Researcher: This site mixes greasy leucine and phenylalanine side chains with charged ones, so a binder must cover a hydrophobic surface without leaving charges buried and unpaired. The target is a Streptomyces sigma-70 family RNA polymerase sigma factor, possibly a single domain.

Target: AALQDFIGALDTDLELVEDFHALAPLIAELDERDRQIIHMRFVEELTQAQIGERLGVSQMHVSRLLSRTLARLREGMLTTS

Starting minibinder, 73 residues: SPSEARVAVSALFRIALALYREVSEGLESGGLSPEERRENMRLARILQRVLPRLAEAIEELEEEEEEERRRRR

Predicted structure:
């Protein structure tokens, strides 16, 4: 929600490479948990251990969720570009 | 506002950088099929174009924030 709103505002103010437009919708399509993890890791800059503490899961579980989320974004960018 | 925009662009830059690191590691490992290698090479080229532009946008937004602070003093 919050990250998607920030990305939407940037699209109106910045001229970015066409391929970047593929990343923003892919983030918006993530489910709530994946978006929360991306937000905590890359916006709030929390460590994976800190994310695990907040979510009540192990650092290893956070690591797998992040890797899976990044893989989905990678696959989406390859499909749309 | 430039502060909100800078936070968003910085997050996008870090995400793009994380993707670039994964792609680069895959290309260096040598375990990719020819198709996977072509896909990773294409994505690497996309990210190589995107990352500098995001860095420039961050710098521009930081300058706008600094100008706003000067005006309010």
């Amino acid at each position: 929600a919050a990250l998607q709103d920030f990305i939407g505002a940037l699209d109106t103010d910045l001229e970015l490479v066409e391929d970047f437009h593929a990343l923003a919708p892919l983030i918006a399509e993530l489910d709530e948990r994946d978006r929360q993890i991306i937000h905590m890791r890359f916006v709030e800059e929390l460590t994976q251990a800190q994310i695990g503490e907040r979510l009540g899961v192990s650092q290893m579980h956070v690591s797998r969720l992040l890797s899976r989320t990044l893989a989905r974004l990678r696959e989406g960018m390859l499909t749309t570009s | 506002s430039p502060s909100e925009a800078r936070v968003a662009v910085s997050a996008l830059f870090r995400i793009a950088l994380a993707l670039y690191r994964e792609v680069s590691e895959g290309l260096e490992s040598g375990g990719l099929s020819p198709e996977e290698r072509r896909e990773n090479m294409r994505l690497a080229r996309i990210l190589q174009r995107v990352l500098p532009r995001l860095a420039e946008a961050i710098e521009e937004l930081e300058e706008e924030e600094e100008e706003e602070r000067r005006r309010r003093r």

Modeller: All structures and binding effects here are computed, and none is measured. The mutations lie in the binder's two helices, and each variant is compared with the incumbent, the best design so far.

Researcher: Does A11K with V50S send binding up, down, or leave it flat?

Modeller: Far down, by prediction. Binder A11 rests against target F42 and V43, and binder V50 against target V17 and F20. Polar replacements may suit these greasy patches poorly, but the variant cannot be placed reliably. The starting design stays.

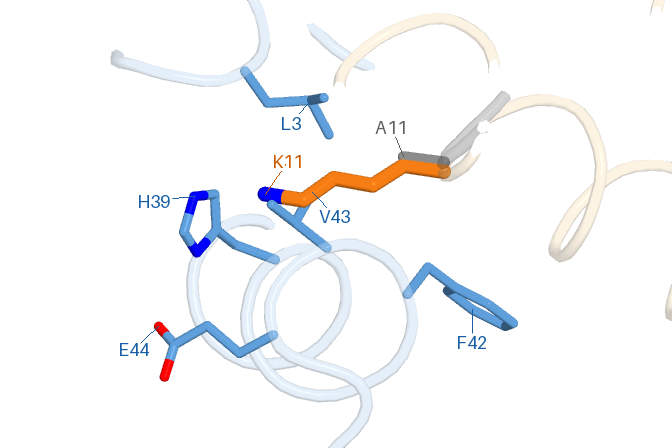
A11K overlaid on the earlier pose near target F42 and V43, with the old side chain gray, the new orange and target residues blue. Throughout, dashed lines are the polar contacts of just the one model drawn; the text counts only contacts that most of the models share.

Researcher: Does R14I with L43F damage binding?

Modeller: It does; predicted binding suffers badly. Isoleucine cannot reproduce binder R14's salt bridge to target E45, and phenylalanine may crowd the spot where binder L43 meets target R74, M77 and L78. Without a trustworthy pose, both explanations are inferences.

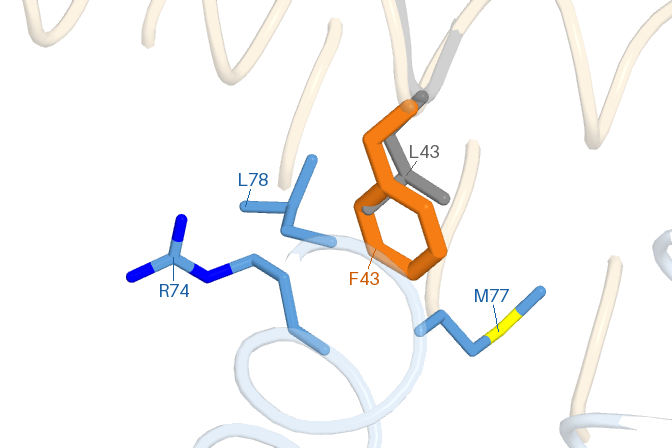
L43F overlaid on the earlier pose near target R74, M77 and L78.

Researcher: Is L19Y with R53M favourable or unfavourable?

Modeller: Strongly unfavourable in the model. Binder L19 lies against target L70 and R74, and binder R53 against target V17. The variant has no dependable pose to show what replaces those contacts.

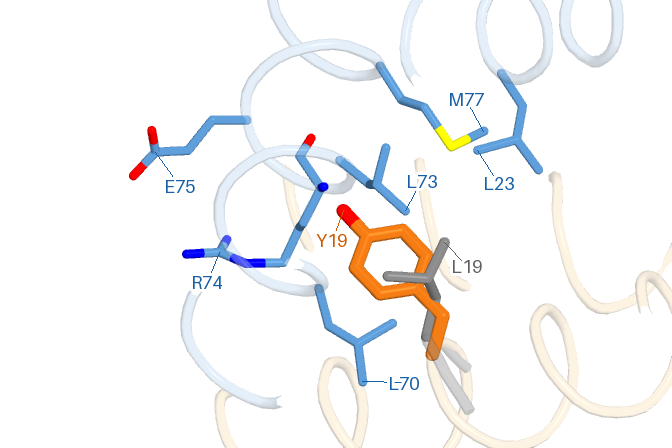
L19Y overlaid on the earlier pose near target L70, L73 and R74.

Researcher: Could L19F with R53Y give a tighter hold?

Modeller: No, a much looser hold is predicted, with placement again uncertain. Phenylalanine keeps binder position 19 hydrophobic, so greasiness beside target L70 may be insufficient, though R53Y could also contribute.

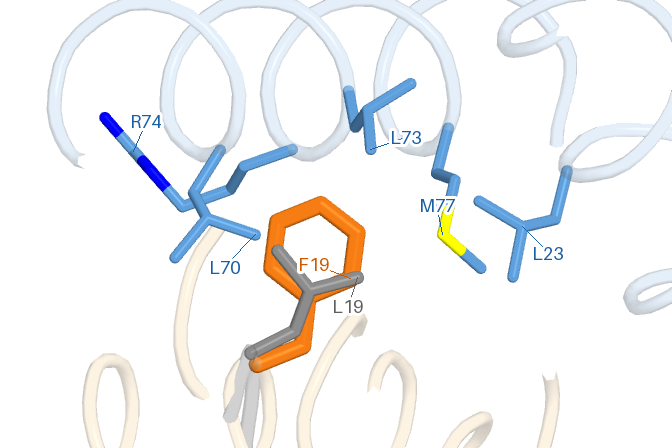
L19F overlaid on the earlier pose near target L70, R74 and M77.

Researcher: Up, down, or flat for E4P with V50H?

Modeller: Up, as modelled, and both carry forward. Binder H50 trades valine's contacts with target V17 and F20 for packing and a backbone hydrogen bond with target D19, a bond valine's side chain cannot make. Binder position 4 only grazes the target, at F6 before and A9 after. Binder L12 gains target L23, binder L47 gains target M77, and binder R53 shifts from target V17 to D19. Neither mutation's share is isolated.

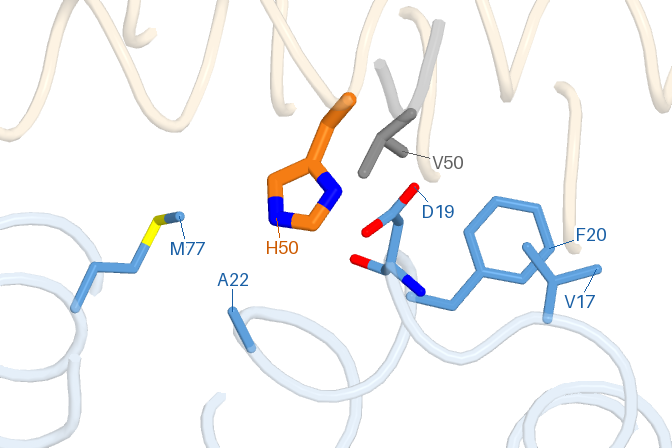
V50H near target V17, D19 and F20.

Researcher: Does I15H with L19Q harm binding?

Modeller: Yes, severely, by prediction, leaving no reliable pose. Binder I15 touches target L23, I38 and F42, while binder L19 covers target L70. Polar replacements probably give up water there for little return.

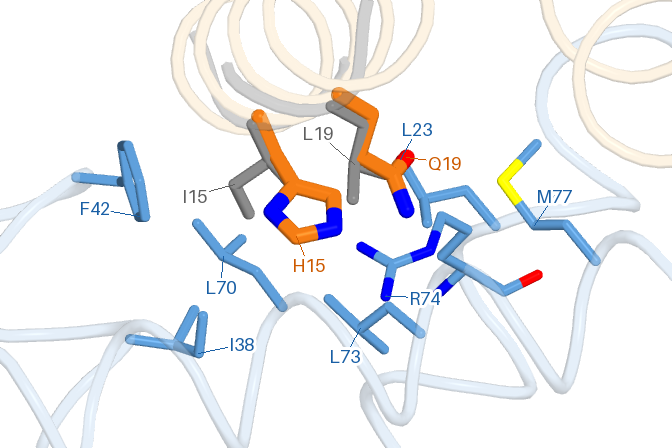
I15H and L19Q overlaid on the earlier pose near target I38, F42 and L70.

Researcher: Is L19W with E22M favourable?

Modeller: Unfavourable, the model says. Binder W19 keeps target L70 and R74 and adds L73 and M77. However, binder M22 moves from target L70 to F42 and lacks glutamate's salt bridge to target R74, while binder A11 loses target F42 and V43. The extra packing may not repay those losses.

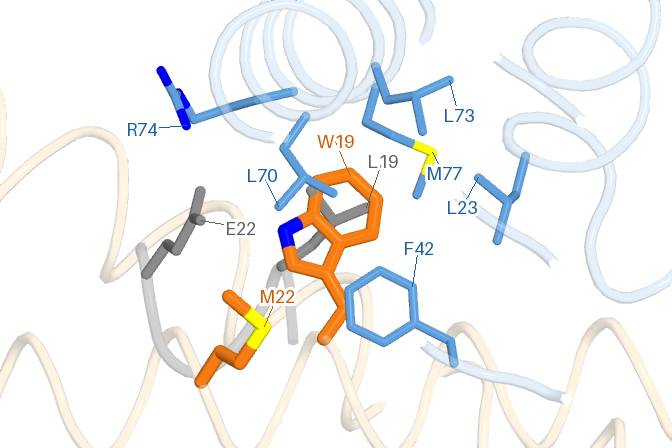
L19W and E22M near target F42, L70, L73, R74 and M77.

Researcher: Could R14M with V23T tighten the hold?

Modeller: No, the computed hold is far looser, and the pose uncertain. Binder V23 only brushes target R74, whereas binder R14 pairs with target E45 and hydrogen-bonds to the backbone of target F42. Losing arginine's polar tip is a plausible cause, though unproven.

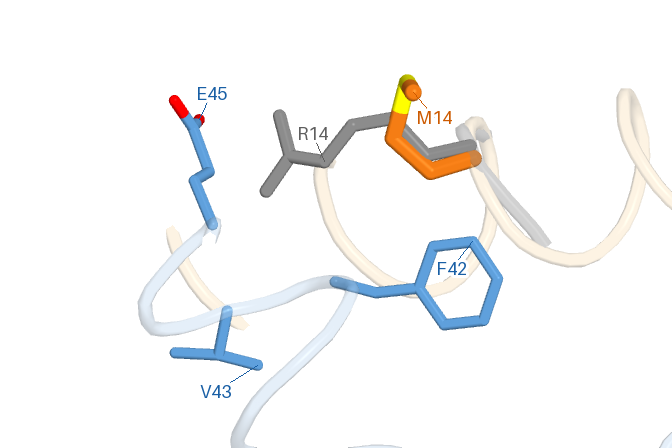
R14M near target F42, V43 and E45.

Researcher: Which way does binding go with R14Y and R42Q?

Modeller: Sharply down in the prediction, with no dependable placement. Besides binder R14, this removes binder R42, which hydrogen-bonds to the backbone of target L78 and S81. Arginine's reach and charge may matter at either site.

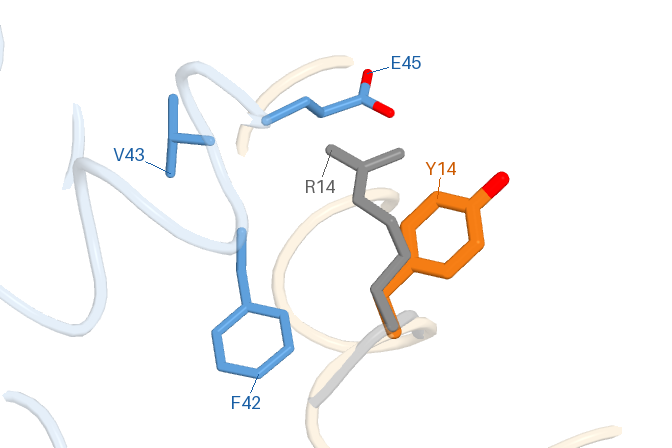
R14Y overlaid on the earlier pose near target F42, V43 and E45.

Researcher: Does E39D with R53K damage binding?

Modeller: It doesn't; predicted binding is about the same, and the incumbent stays. Binder D39 keeps glutamate's contact with target L78. Binder K53 meets target L16 and gives up arginine's salt bridge to target D19, which suggests that bridge is dispensable.

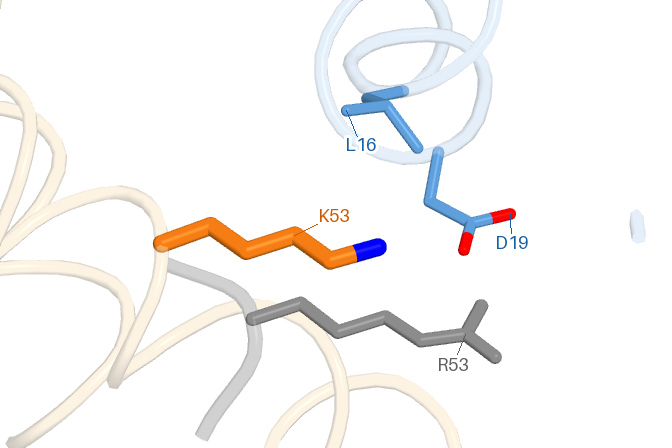
R53K near target L16 and D19.

Researcher: Favourable or unfavourable: V7I with L19R?

Modeller: Very unfavourable, as computed. Binder V7 scarcely reaches target V43, while L19R would put a positive charge beside target R74 and greasy L70. Repulsion is plausible, but no reliable pose confirms it.

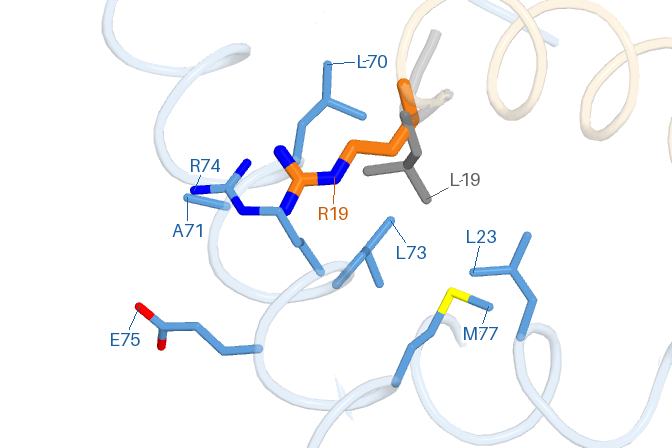
L19R overlaid on the earlier pose near target L70, L73 and R74.

Researcher: Could L19H with L43V grip more tightly?

Modeller: No, a far looser grip is expected, and the new contacts are uncertain. Both binder leucines lean on the target helix bearing R74. Making one polar and shortening the other probably erodes that shared packing.

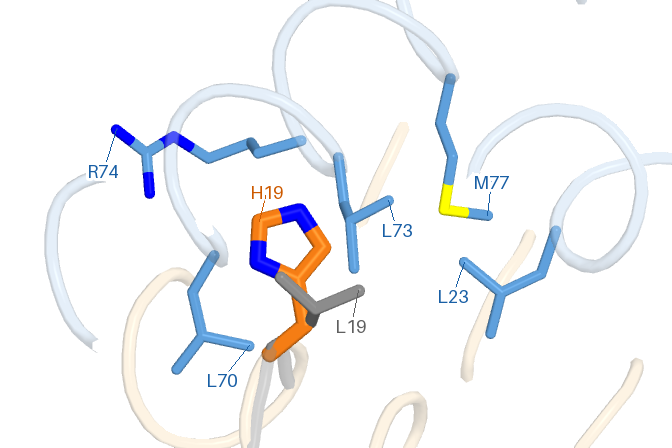
L19H overlaid on the earlier pose near target L70, R74 and M77.

Researcher: Up, down, or flat for L19F with L47N?

Modeller: Steeply down in the model, with no settled pose. Asparagine is a polar substitute for binder L47 against target M77, and a flat ring may fit against target L70 less well than leucine. Either could be responsible.

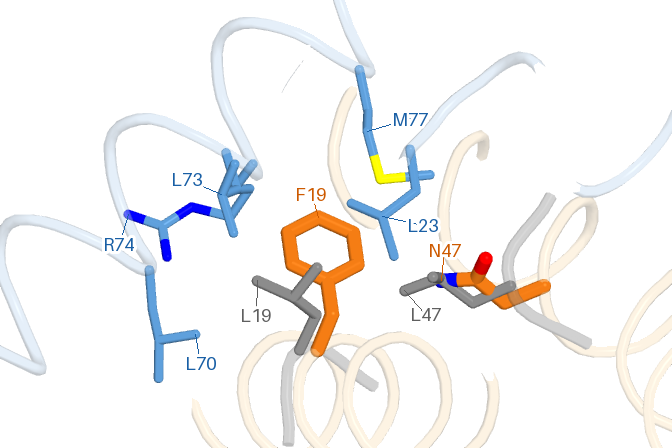
L19F and L47N overlaid on the earlier pose near target L70, R74 and M77.

Researcher: Does A18Q with R53Y hurt binding?

Modeller: It doesn't; predicted binding improves, and both join the incumbent. Binder Q18 touches target F42, as alanine does. Binder Y53 exchanges the salt bridge to target D19 for contact with target F20, where aromatic packing may help. Neither mutation is isolated, but R53Y is evidently tolerable here, casting suspicion on L19F in their earlier pairing.

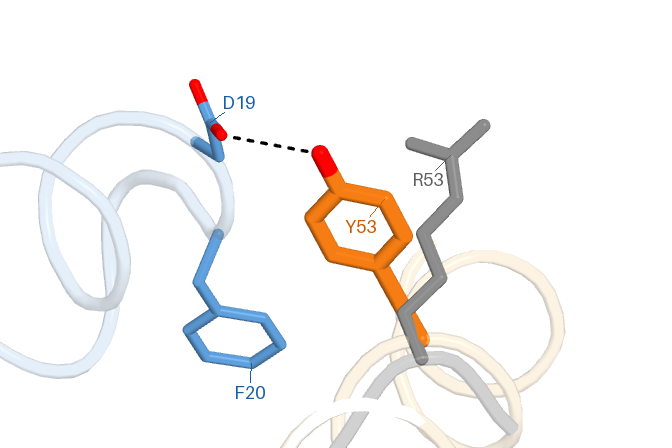
R53Y near target D19 and F20.

Researcher: Is Y53M with L61S favourable or unfavourable?

Modeller: Unfavourable, by prediction, so neither is kept. Binder position 53 moves from target F20 to D19, and binder S61 loses leucine's contact with target L16. Binder L12 picks up target F20, apparently too little to replace the lost hydrophobic packing.

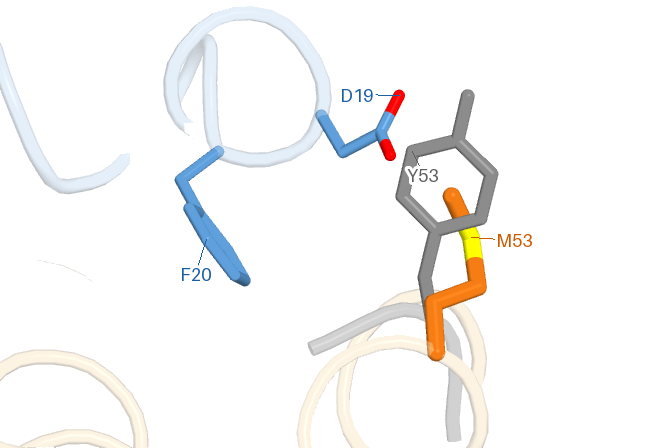
Y53M near target D19 and F20.

Researcher: Could A5R with E39D give a tighter hold?

Modeller: Yes, the modelled hold is tighter, and both are kept. Binder A5 hardly reaches target D13, but the longer arginine hydrogen-bonds to its backbone and rests against target L14. Binder D39 still meets target L78. The new contacts make A5R the likelier contributor, although it never appears alone.

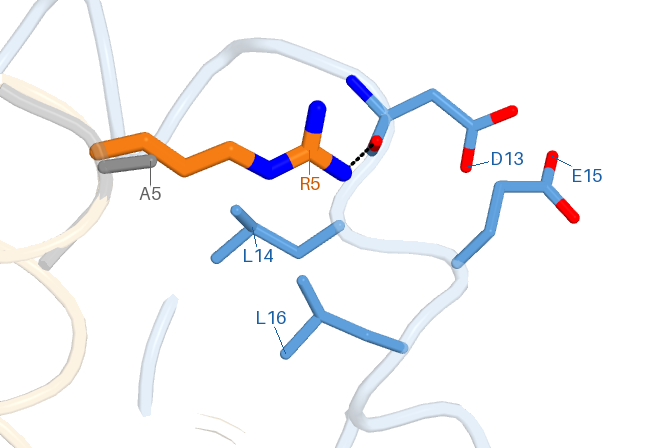
A5R near target D13 and L14.

Researcher: Which design is best overall?

Modeller: The one carrying E4P, A5R, A18Q, E39D, V50H and R53Y. It is predicted to bind far better than the start, with a confidently modelled interface.

Final sequence: SPSPRRVAVSALFRIALQLYREVSEGLESGGLSPEERRDNMRLARILQRHLPYLAEAIEELEEEEEEERRRRR

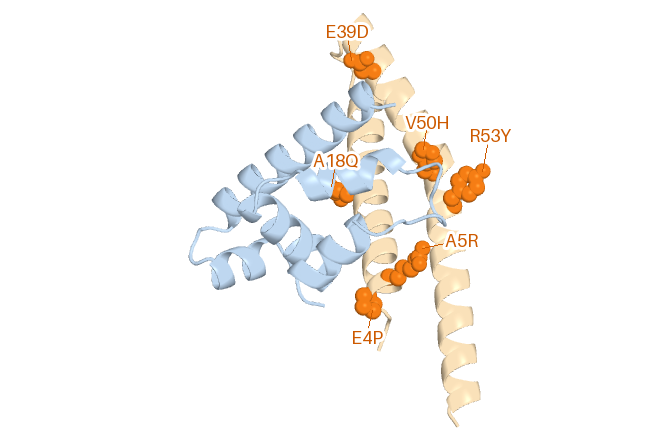
The final complex, with the target pale blue, the binder pale orange and side chains that differ from the start as orange spheres.

Researcher: What does this target want from a binder?

Modeller: The predictions favour an aliphatic core: binder L12 on target L10 and L23, binder I15 on target F42, and binder L19, L43 and L47 along target L70, R74, M77 and L78. Around it they favour complementary charges, binder R14 with target E45 and binder E22 with target R74, plus hydrogen bonds to the target backbone from binder R5, R14, R42 and H50. Binder Q18 and Y53 come with a gain, although tyrosine's contact with target F20 is not seen in the final model.

They disfavour replacing binder L19 or R14, or putting polar residues at binder positions 11, 15, 47 and 61. Every such variant loses predicted binding, though each carries two mutations, so the warning is firmest where it recurs, at binder L19 and R14.